# Mutating an antibody against ribosomal protein uS17

The target was bacterial small ribosomal subunit protein uS17: MSDKAKQMLQKSGISTFVGKVISDKMDKTVVVEVTRLFKHPVYGKVVKRTKNFKVHDEGNAAIVGDVVEFKECRPISKSKHATLIKVLPKS

The starting antibody Fv, with heavy chain (HC) and light chain (LC) each numbered sequentially: VH: EVQLQESGAELMKPGASVKISCKATGYIGRIPTFEWIKQRPGHSLEWIGEINIVRGRIYYNEKVKGKVTFTADASSNTAYMQLSSLTSEDSAVYYCARTYHALDYWGQGTTLTVSS VL: DIELTQSPATLSVTPGDSVSLSCRASQSESIYLHWYQQKSHESPRLLIKYDDDLESGIPSRFSGSGSGTDFTLSINSVETEDFGVYFCQQSDSTPKTFGGGTKLDIK

Modelled complex:
């Protein structure tokens, strides 16, 4: 997906996410865990929030352990409202 | 760059069998799926099916059930499509393709001619 | 099976013209649509994925629009290299299916 297309999706209210693949057992579908860390403004404690997404992966490009970028989309199936943008390189 | 190299053109007699190969080179992901597409002269494209060469999962178009068999060699990143009991209706160009988002990468095509 | 109907079957134009090619799905539920170009004696090439997402390396004169079941491929200022056949395709339902194609010819 081009940088211009990503900007257009953000302008339309379509959110993009980065997360870690935690399941690849289903065909053309991965489960991606998105973790957010934030620091409590008074106590300085780091608080972790996680949420899982079922992400459409038409090419079966991602496996467990991959970090991926994906976007929300109109429903592909009853439980699947997101599609893979790309598998991010390991650093 | 992903590249798909198909086997060469085939001239076959009715009733014979043929096996077409598709070898992928370059980076194609870790769970490769190969797609097969038929195109008769002057006609549109027809999806034959797909094979995931790591997990062995196969899907056939119901229209080709019994005609087509997919196999693969994951170690050489090569997929195979065998067509059996050939008729003139099987004369076509056969493409292999790879999917990342859609049919992103295509082979050069294999021309099959079945003459009586 | 989802049937895709492309129109027109043939479109004759002069280089520099702007054109629109139509693809319509047979079902009432929304699908995602992909567009391919096939030049004479060549393999198809992916142009646009997911209705309107231009594939990397494809000239910006190509664009996709529409949603749901009615889609358009637009070419602004056709160049001589653009002549060939254009196919739409869906993967929402098995079997994957293609439209009948639109041939873009030189006038």
């Amino acid at each position: 997906m081009s940088d211009k297309a990503k900007q257009m999706l953000q302008k339309s209210g379509i959110s993009t996410f980065v997360g870690k693949v935690i399941s690849d057992k289903m065909d053309k579908t991965v489960v991606v865990e998105v973790t957010r860390l934030f620091k409590h403004p008074v106590y300085g404690k780091v608080v972790k929030r996680t949420k899982n997404f079922k992400v459409h992966d038409e090419g079966n490009a991602a496996i467990v352990g991959d970090v991926v970028e994906f976007k929300e989309c109109r429903p592909i199936s009853k439980s699947k409202h997101a599609t893979l943008i790309k598998v991010l390189p390991k650093s | 760059e992903v590249q798909l190299q198909e086997s060469g053109a085939e001239l076959m007699k009715p009733g014979a069998s043929v096996k077409i190969s598709c070898k992928a080179t370059g980076y194609i992901g870790r769970i490769p799926t190969f797609e097969w597409i038929k195109q008769r002269p002057g006609h549109s494209l027809e999806w034959i099916g797909e094979i995931n060469i790591v997990r062995g999962r196969i899907y056939y178009n119901e229209k080709v059930k019994g005609k087509v068999t997919f196999t693969a060699d994951a170690s050489s990143n090569t997929a195979y499509m065998q067509l059996s009991s050939l008729t003139s209706e099987d004369s076509a160009v056969y493409y292999c393709a790879r999917t990342y988002h859609a049919l992103d990468y295509w082979g050069q095509g294999t021309t099959l001619t079945v003459s009586s | 099976d989802i049937e895709l109907t492309q129109s027109p079957a043939t479109l004759s134009v002069t280089p520099g013209d702007s054109v629109s090619l139509s693809c319509r799905a047979s079902q009432s539920e929304s699908i995602y649509l992909h567009w391919y170009q096939q030049k004479s004696h060549e393999s198809p090439r992916l142009l646009i994925k997911y209705d309107d997402d231009l594939e990397s390396g494809i000239p910006s004169r190509f664009s996709g629009s529409g949603s749901g079941t009615d889609f358009t491929l637009s070419i602004n200022s056709v160049e001589t290299e653009d002549f060939g056949v254009y196919f739409c395709q869906q993967s929402d339902s098995t079997p994957k299916t293609f439209g009948g194609g639109t041939k873009l010819d030189i006038k």

All structures and changes in binding described here came from computation, not measurement.

## HC R30->V and HC R57->Y

HC R30, in CDR-H1, lay against target I63 and formed a salt bridge with D66. HC R57, in CDR-H2, rested on target D27 and paired with its charge. Replacing both was predicted to diminish binding, and the starting design was kept. The mutant could not be placed reliably, but removing positive charges beside target aspartates was a plausible cause.

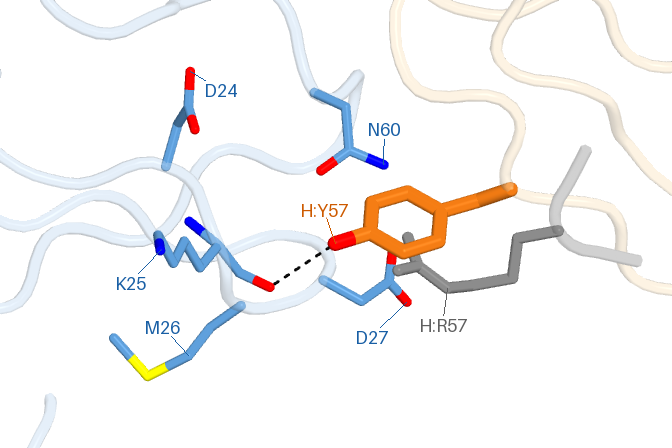
HC R57->Y near target D24, D27 and N60, with the old side chain gray, the new one orange and target residues blue. Throughout, dashed lines are the polar contacts of just the one model drawn; only those that persist from model to model count as bonds in the text.

## HC Y59->D, LC Y32->D and LC S91->D

HC Y59 hydrogen-bonded to target D27. LC Y32 lay along target R74 and hydrogen-bonded to its backbone, while LC S91 grazed target E58. The modelled interface deteriorated, and the mutant was dropped. Its position was uncertain, though the new carboxylates at HC 59 and LC 91 may have been repelled by target D27 and E58.

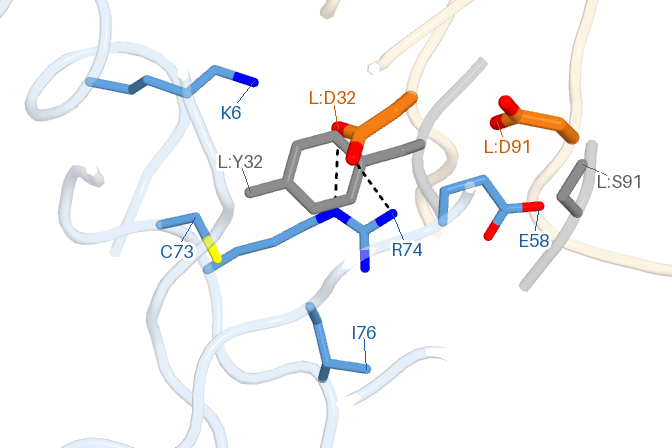
LC Y32->D and LC S91->D with target E58, R74 and I76.

## HC E50->G, HC R57->G and LC Y50->F

HC E50 formed a salt bridge with target K28, next to the one between HC R57 and target D27. LC Y50 brushed target H56, E58 and T83. These mutations were predicted to destabilize the complex and were not kept. No dependable structure emerged, but glycine could supply neither charge pair, which probably weakened the hold on this target loop.

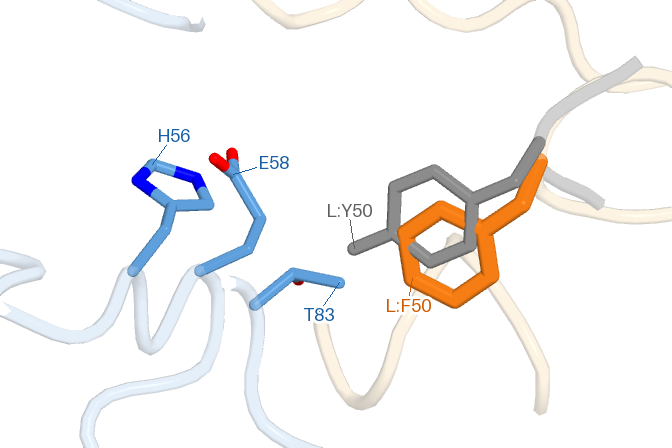
LC Y50->F, overlaid on the earlier design's pose, with target H56, E58 and T83.

## HC R30->Y, HC Y59->H and LC Y32->D

The original residues touched separate sites: HC R30 met target I63 and D66, HC Y59 met D27, and LC Y32 met R74. The combination was predicted to diminish binding, so the starting design remained the best so far. Without a trustworthy pose, the loss could not be assigned to any one mutation.

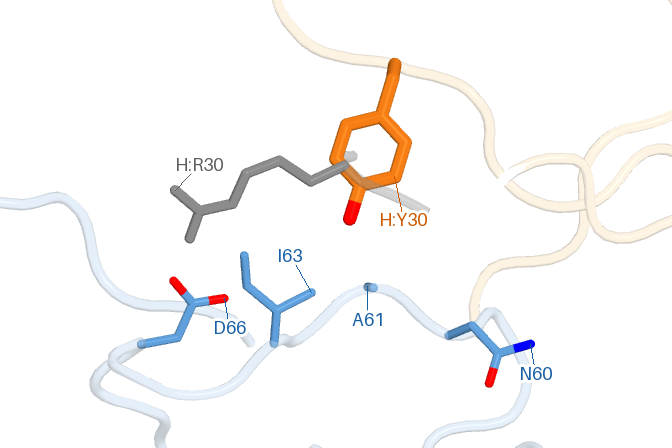
HC R30->Y, superimposed on the earlier design's pose, near target N60, I63 and D66.

## HC I28->T and HC T33->I

Within CDR-H1, HC I28 had no lasting target contact, and HC T33 only skimmed target G59 and N60. The modelled interface improved, and this mutant became the best design so far.

HC T28 stayed clear of the target, whereas HC I33 packed against G59 and N60. Because glycine leaves the backbone exposed, the larger nonpolar side chain probably found room to sit closely. Nearby, HC R55 exchanged its salt bridge with target D24 for packing on N60, and HC T99 lost contact with G59.

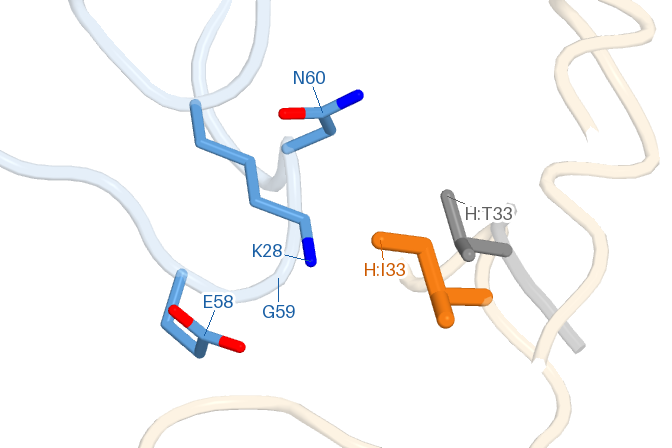
HC T33->I beside target E58, G59 and N60.

## HC R30->I, HC H101->F and LC Y50->N

HC R30 still engaged target I63 and D66, and LC Y50 lightly touched E58 and T83. HC H101, in CDR-H3, packed on target I85 and hydrogen-bonded to the backbone of L84 and I85. Predicted binding diminished sharply, and the mutant was discarded. Its geometry was unresolved. A bulky phenylalanine with no hydrogen-bonding group may have suited that strand poorly, although either accompanying mutation could have been responsible.

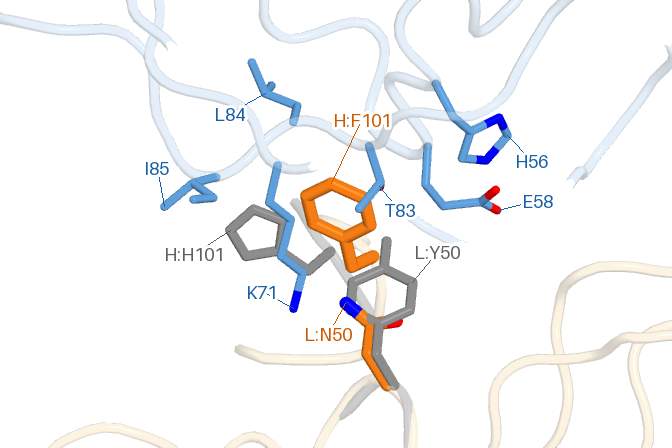
HC H101->F and LC Y50->N, overlaid on the earlier design's pose, with target E58, T83, L84 and I85.

## LC Y50->M and LC D51->Q

In CDR-L2, LC Y50 made glancing contact with target E58 and T83, and LC D51 formed a salt bridge with R74. The pair of mutations was predicted to destabilize the complex greatly and was set aside. The mutant had no reliable placement, but neutral glutamine could not have balanced the target arginine's charge as aspartate did.

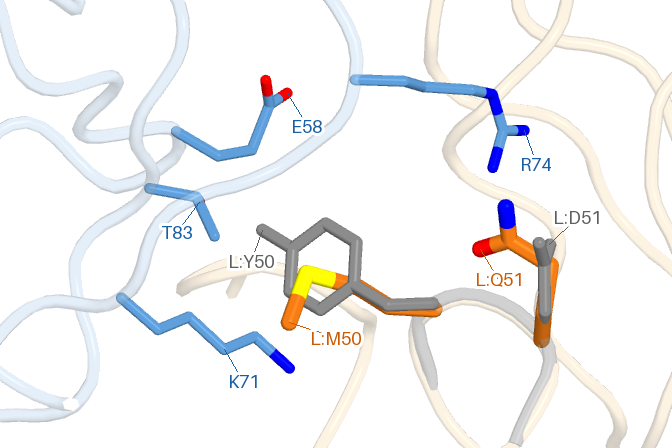
LC Y50->M and LC D51->Q, superimposed on the earlier design's pose, near target E58, R74 and T83.

## LC Y50->F and LC D51->P

Here LC Y50, at the edge of target E58 and T83, lost only its hydroxyl, while LC D51, the partner of target R74, became proline. The modelled interface deteriorated severely, leaving the best design so far unchanged. Again no pose was dependable. Loss of the salt bridge was a likely shared cause, though both CDR-L2 mutants also lacked the tyrosine hydroxyl.

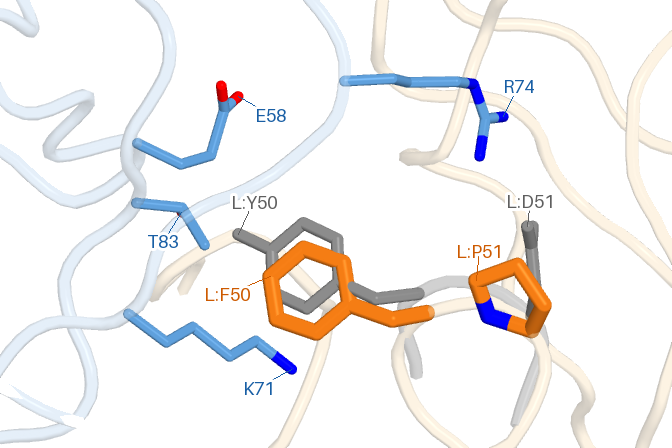
LC Y50->F and LC D51->P, overlaid on the earlier design's pose, with target K71, R74 and T83.

## LC I31->L and LC K96->R

The backbone of LC I31 hydrogen-bonded to target R74. LC K96, in CDR-L3, formed a salt bridge with target E58 while lying near the like charge of K28. Both mutations were chemically conservative. They were predicted to diminish binding substantially and were not retained. No reliable contacts explained this, but the larger arginine head may have fitted poorly between the target's charges.

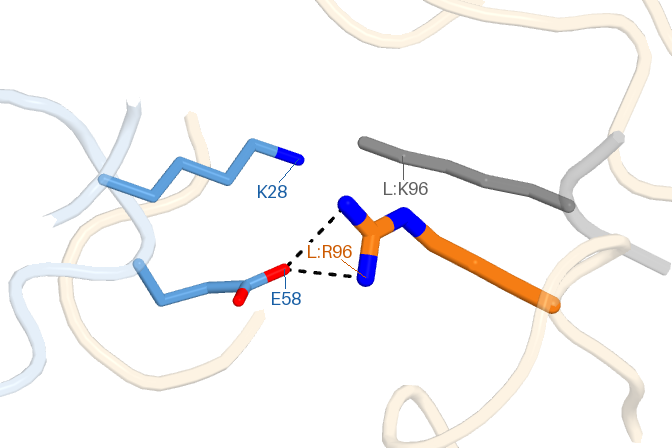
LC K96->R with target K28 and E58.

## HC T99->V and LC Y32->T

HC T99 rested on target E58, and LC Y32 packed along target R74 with a hydrogen bond to its backbone. This mutant was predicted to boost binding and became the best design so far.

HC V99, similar in shape to threonine but nonpolar, covered both target E58 and G59. LC T32 kept only faint contact with R74, so the tyrosine evidently was dispensable. LC Y50 settled onto target T83, while HC R55 left N60. Closer packing may have outweighed the losses.

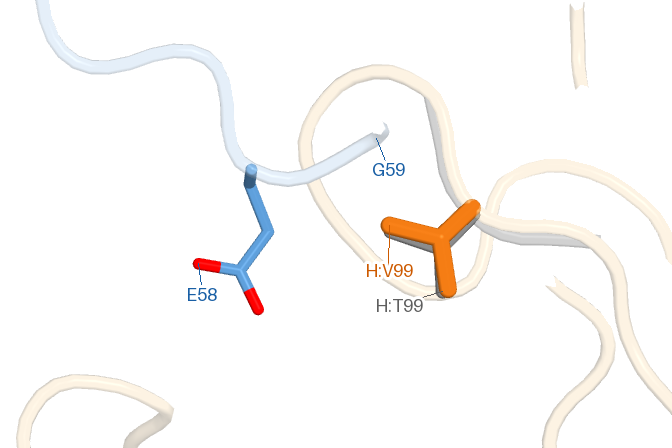
HC T99->V beside target E58 and G59.

## HC H101->T, LC S30->Y and LC D92->P

HC H101 contacted target I85 and the backbone of L84 and I85. LC S30 scarcely reached target R74, and LC D92 had no persistent partner. Together the mutations were predicted to stabilize the complex, and all were carried forward.

HC T101 kept the packing on I85 without the hydrogen bonds. LC Y30 spread across target P75, I76, S77 and K78, and LC P92 packed on H56 and I76. LC T32 also reached I76, LC Y50 reached K71, and the LC S28 backbone hydrogen-bonded to R74. Burying the nonpolar part of this target loop probably supplied much of the gain.

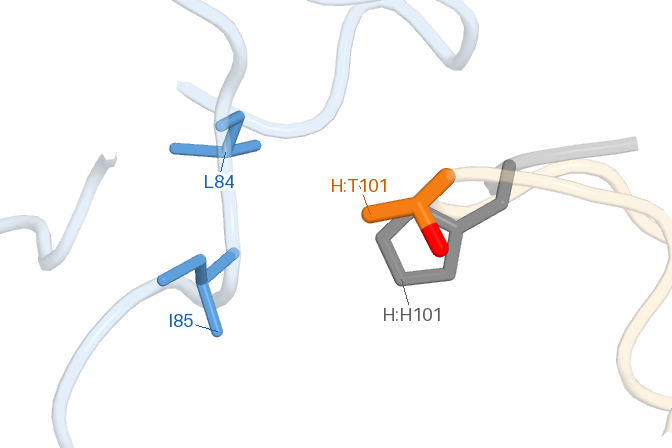
HC H101->T with target L84 and I85.

## HC G29->F, HC L103->M and LC D53->I

Neither HC G29 nor HC L103 touched the target consistently. LC D53 lay against target K71 and formed a salt bridge with it. The modelled interface improved, making this the best design so far.

The new HC residues also made no steady contact, though indirect effects remained possible. LC I53 packed on target K71 and I85, a pairing suited to lysine's hydrocarbon stem, and neighboring LC D52 provided a salt bridge to K71. HC T101 gained target L84, LC T32 gained R74, and LC Y50 traded K71 for H56. Added nonpolar contact likely compensated for the lost charge.

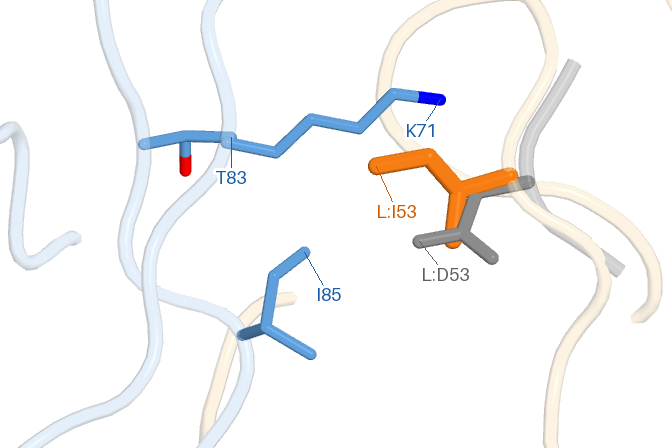
LC D53->I near target K71, T83 and I85.

## HC E50->Q, HC R57->H and HC T101->I

HC E50 paired with target K28 but sat near the like charge of E58. HC R57 packed on target D27, and HC T101 on L84 and I85. Binding was predicted to diminish, and the mutations were not adopted.

HC Q50 hydrogen-bonded to K28, HC H57 packed on and hydrogen-bonded to D27, and HC I101 retained I85 alone. LC T32 and LC G68 lost target R74, although the LC I31 backbone gained it, and LC Y50 lost H56. The missing salt bridge and thinner packing may have outweighed the relief of repulsion.

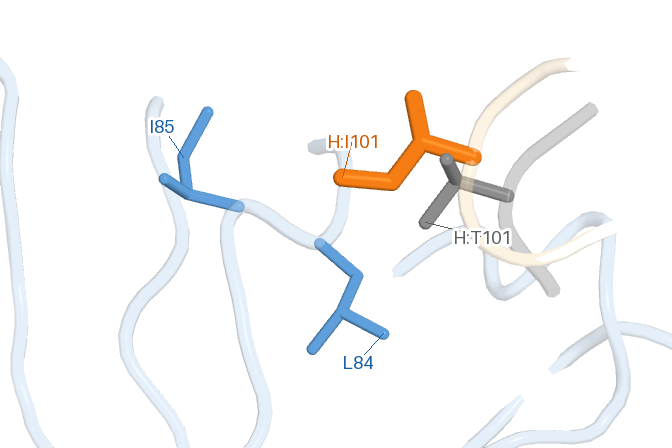
HC T101->I beside target L84 and I85.

## HC I33->S, HC V99->Y and LC S91->N

HC I33 covered target G59 and N60, HC V99 covered E58 and G59, and LC S91 just reached E58. The modelled interface deteriorated, so the best design so far stood.

HC S33 and HC N52 hydrogen-bonded to the target G59 backbone, HC Y99 kept valine's partners, and LC N91 packed on E58. However, HC S33 did not reach N60, HC P32 shifted from N60 to A61, and HC Y100 lost its backbone hydrogen bond with G59. With gains and losses so mixed, the contacts gave no clear explanation.

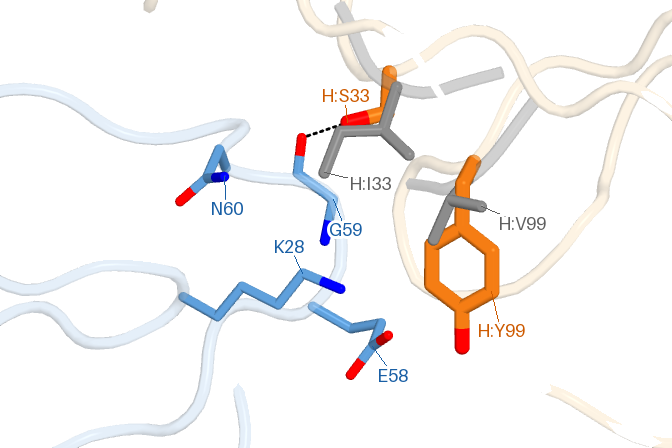
HC I33->S and HC V99->Y with target E58, G59 and N60.

## HC Y59->N, HC Y100->M and LC P92->Y

HC Y59 hydrogen-bonded to target D27. HC Y100 packed on target A61 and K86 and hydrogen-bonded to the backbone of G59 and V87. LC P92 sat against target H56 and I76. This mutant was predicted to destabilize the complex and was left behind.

HC N59 lost its partner, HC M100 kept only the backbone bond to G59, and LC Y92 merely brushed I76. Contacts from HC T101 to target L84, and from LC S28 and LC T32 to R74, also disappeared. Each replacement apparently fitted less well than the original.

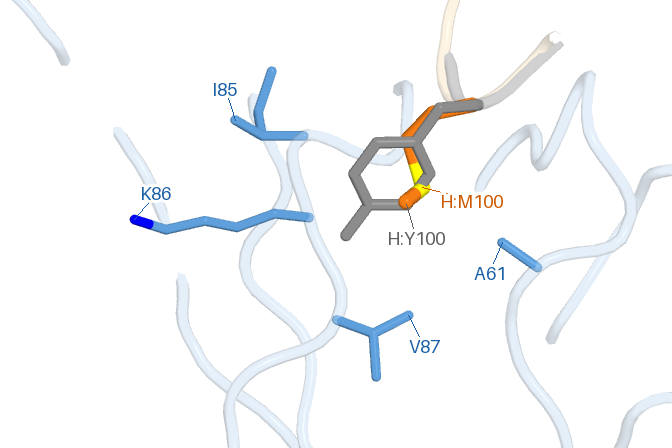
HC Y100->M near target A61, K86 and V87.

## The resulting design and the target's preferences

The best design overall combined HC I28->T, G29->F, T33->I, T99->V, H101->T and L103->M with LC S30->Y, Y32->T, D53->I and D92->P. Its interface was modelled with confidence, and it was predicted to bind far better than the starting antibody.

Its sequence was: VH: EVQLQESGAELMKPGASVKISCKATGYTFRIPIFEWIKQRPGHSLEWIGEINIVRGRIYYNEKVKGKVTFTADASSNTAYMQLSSLTSEDSAVYYCARVYTAMDYWGQGTTLTVSS VL: DIELTQSPATLSVTPGDSVSLSCRASQSEYITLHWYQQKSHESPRLLIKYDDILESGIPSRFSGSGSGTDFTLSINSVETEDFGVYFCQQSPSTPKTFGGGTKLDIK

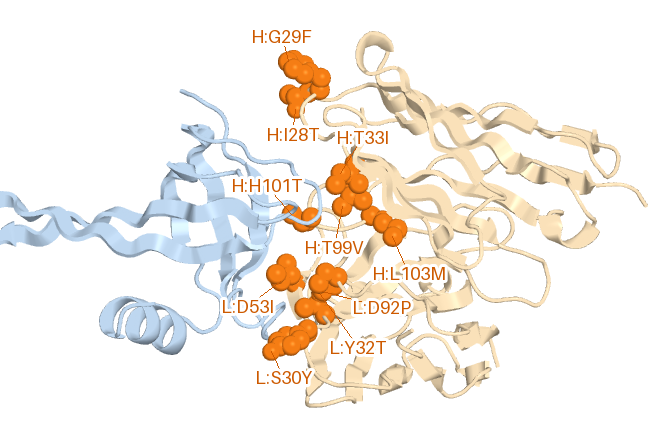
The final complex, with the target pale blue, the binder pale orange and side chains that differ from the start as orange spheres.

Because mutations were always combined, individual preferences remained inferences. The predictions favored compact nonpolar residues at HC 33 and HC 99 against target E58 to N60. Along target L84 to V87, they favored tyrosine at HC 100, a small threonine at HC 101 and isoleucine at LC 53. Around target H56 and P75 to K78, they favored tyrosine at LC 30 and LC 50, threonine at LC 32 and proline at LC 92.

They also favored keeping the polar partners: LC D51 for target R74, LC D52 for K71, HC E50 for K28, LC K96 for E58, and HC R57 and HC Y59 for D27. Mutants that replaced HC R30 also fared poorly, although it was not among the final contacts. The predictions argued against acidic residues facing target D27 or E58, bulkier side chains at HC 99 or HC 101, and giving up a salt bridge without gaining packing in return.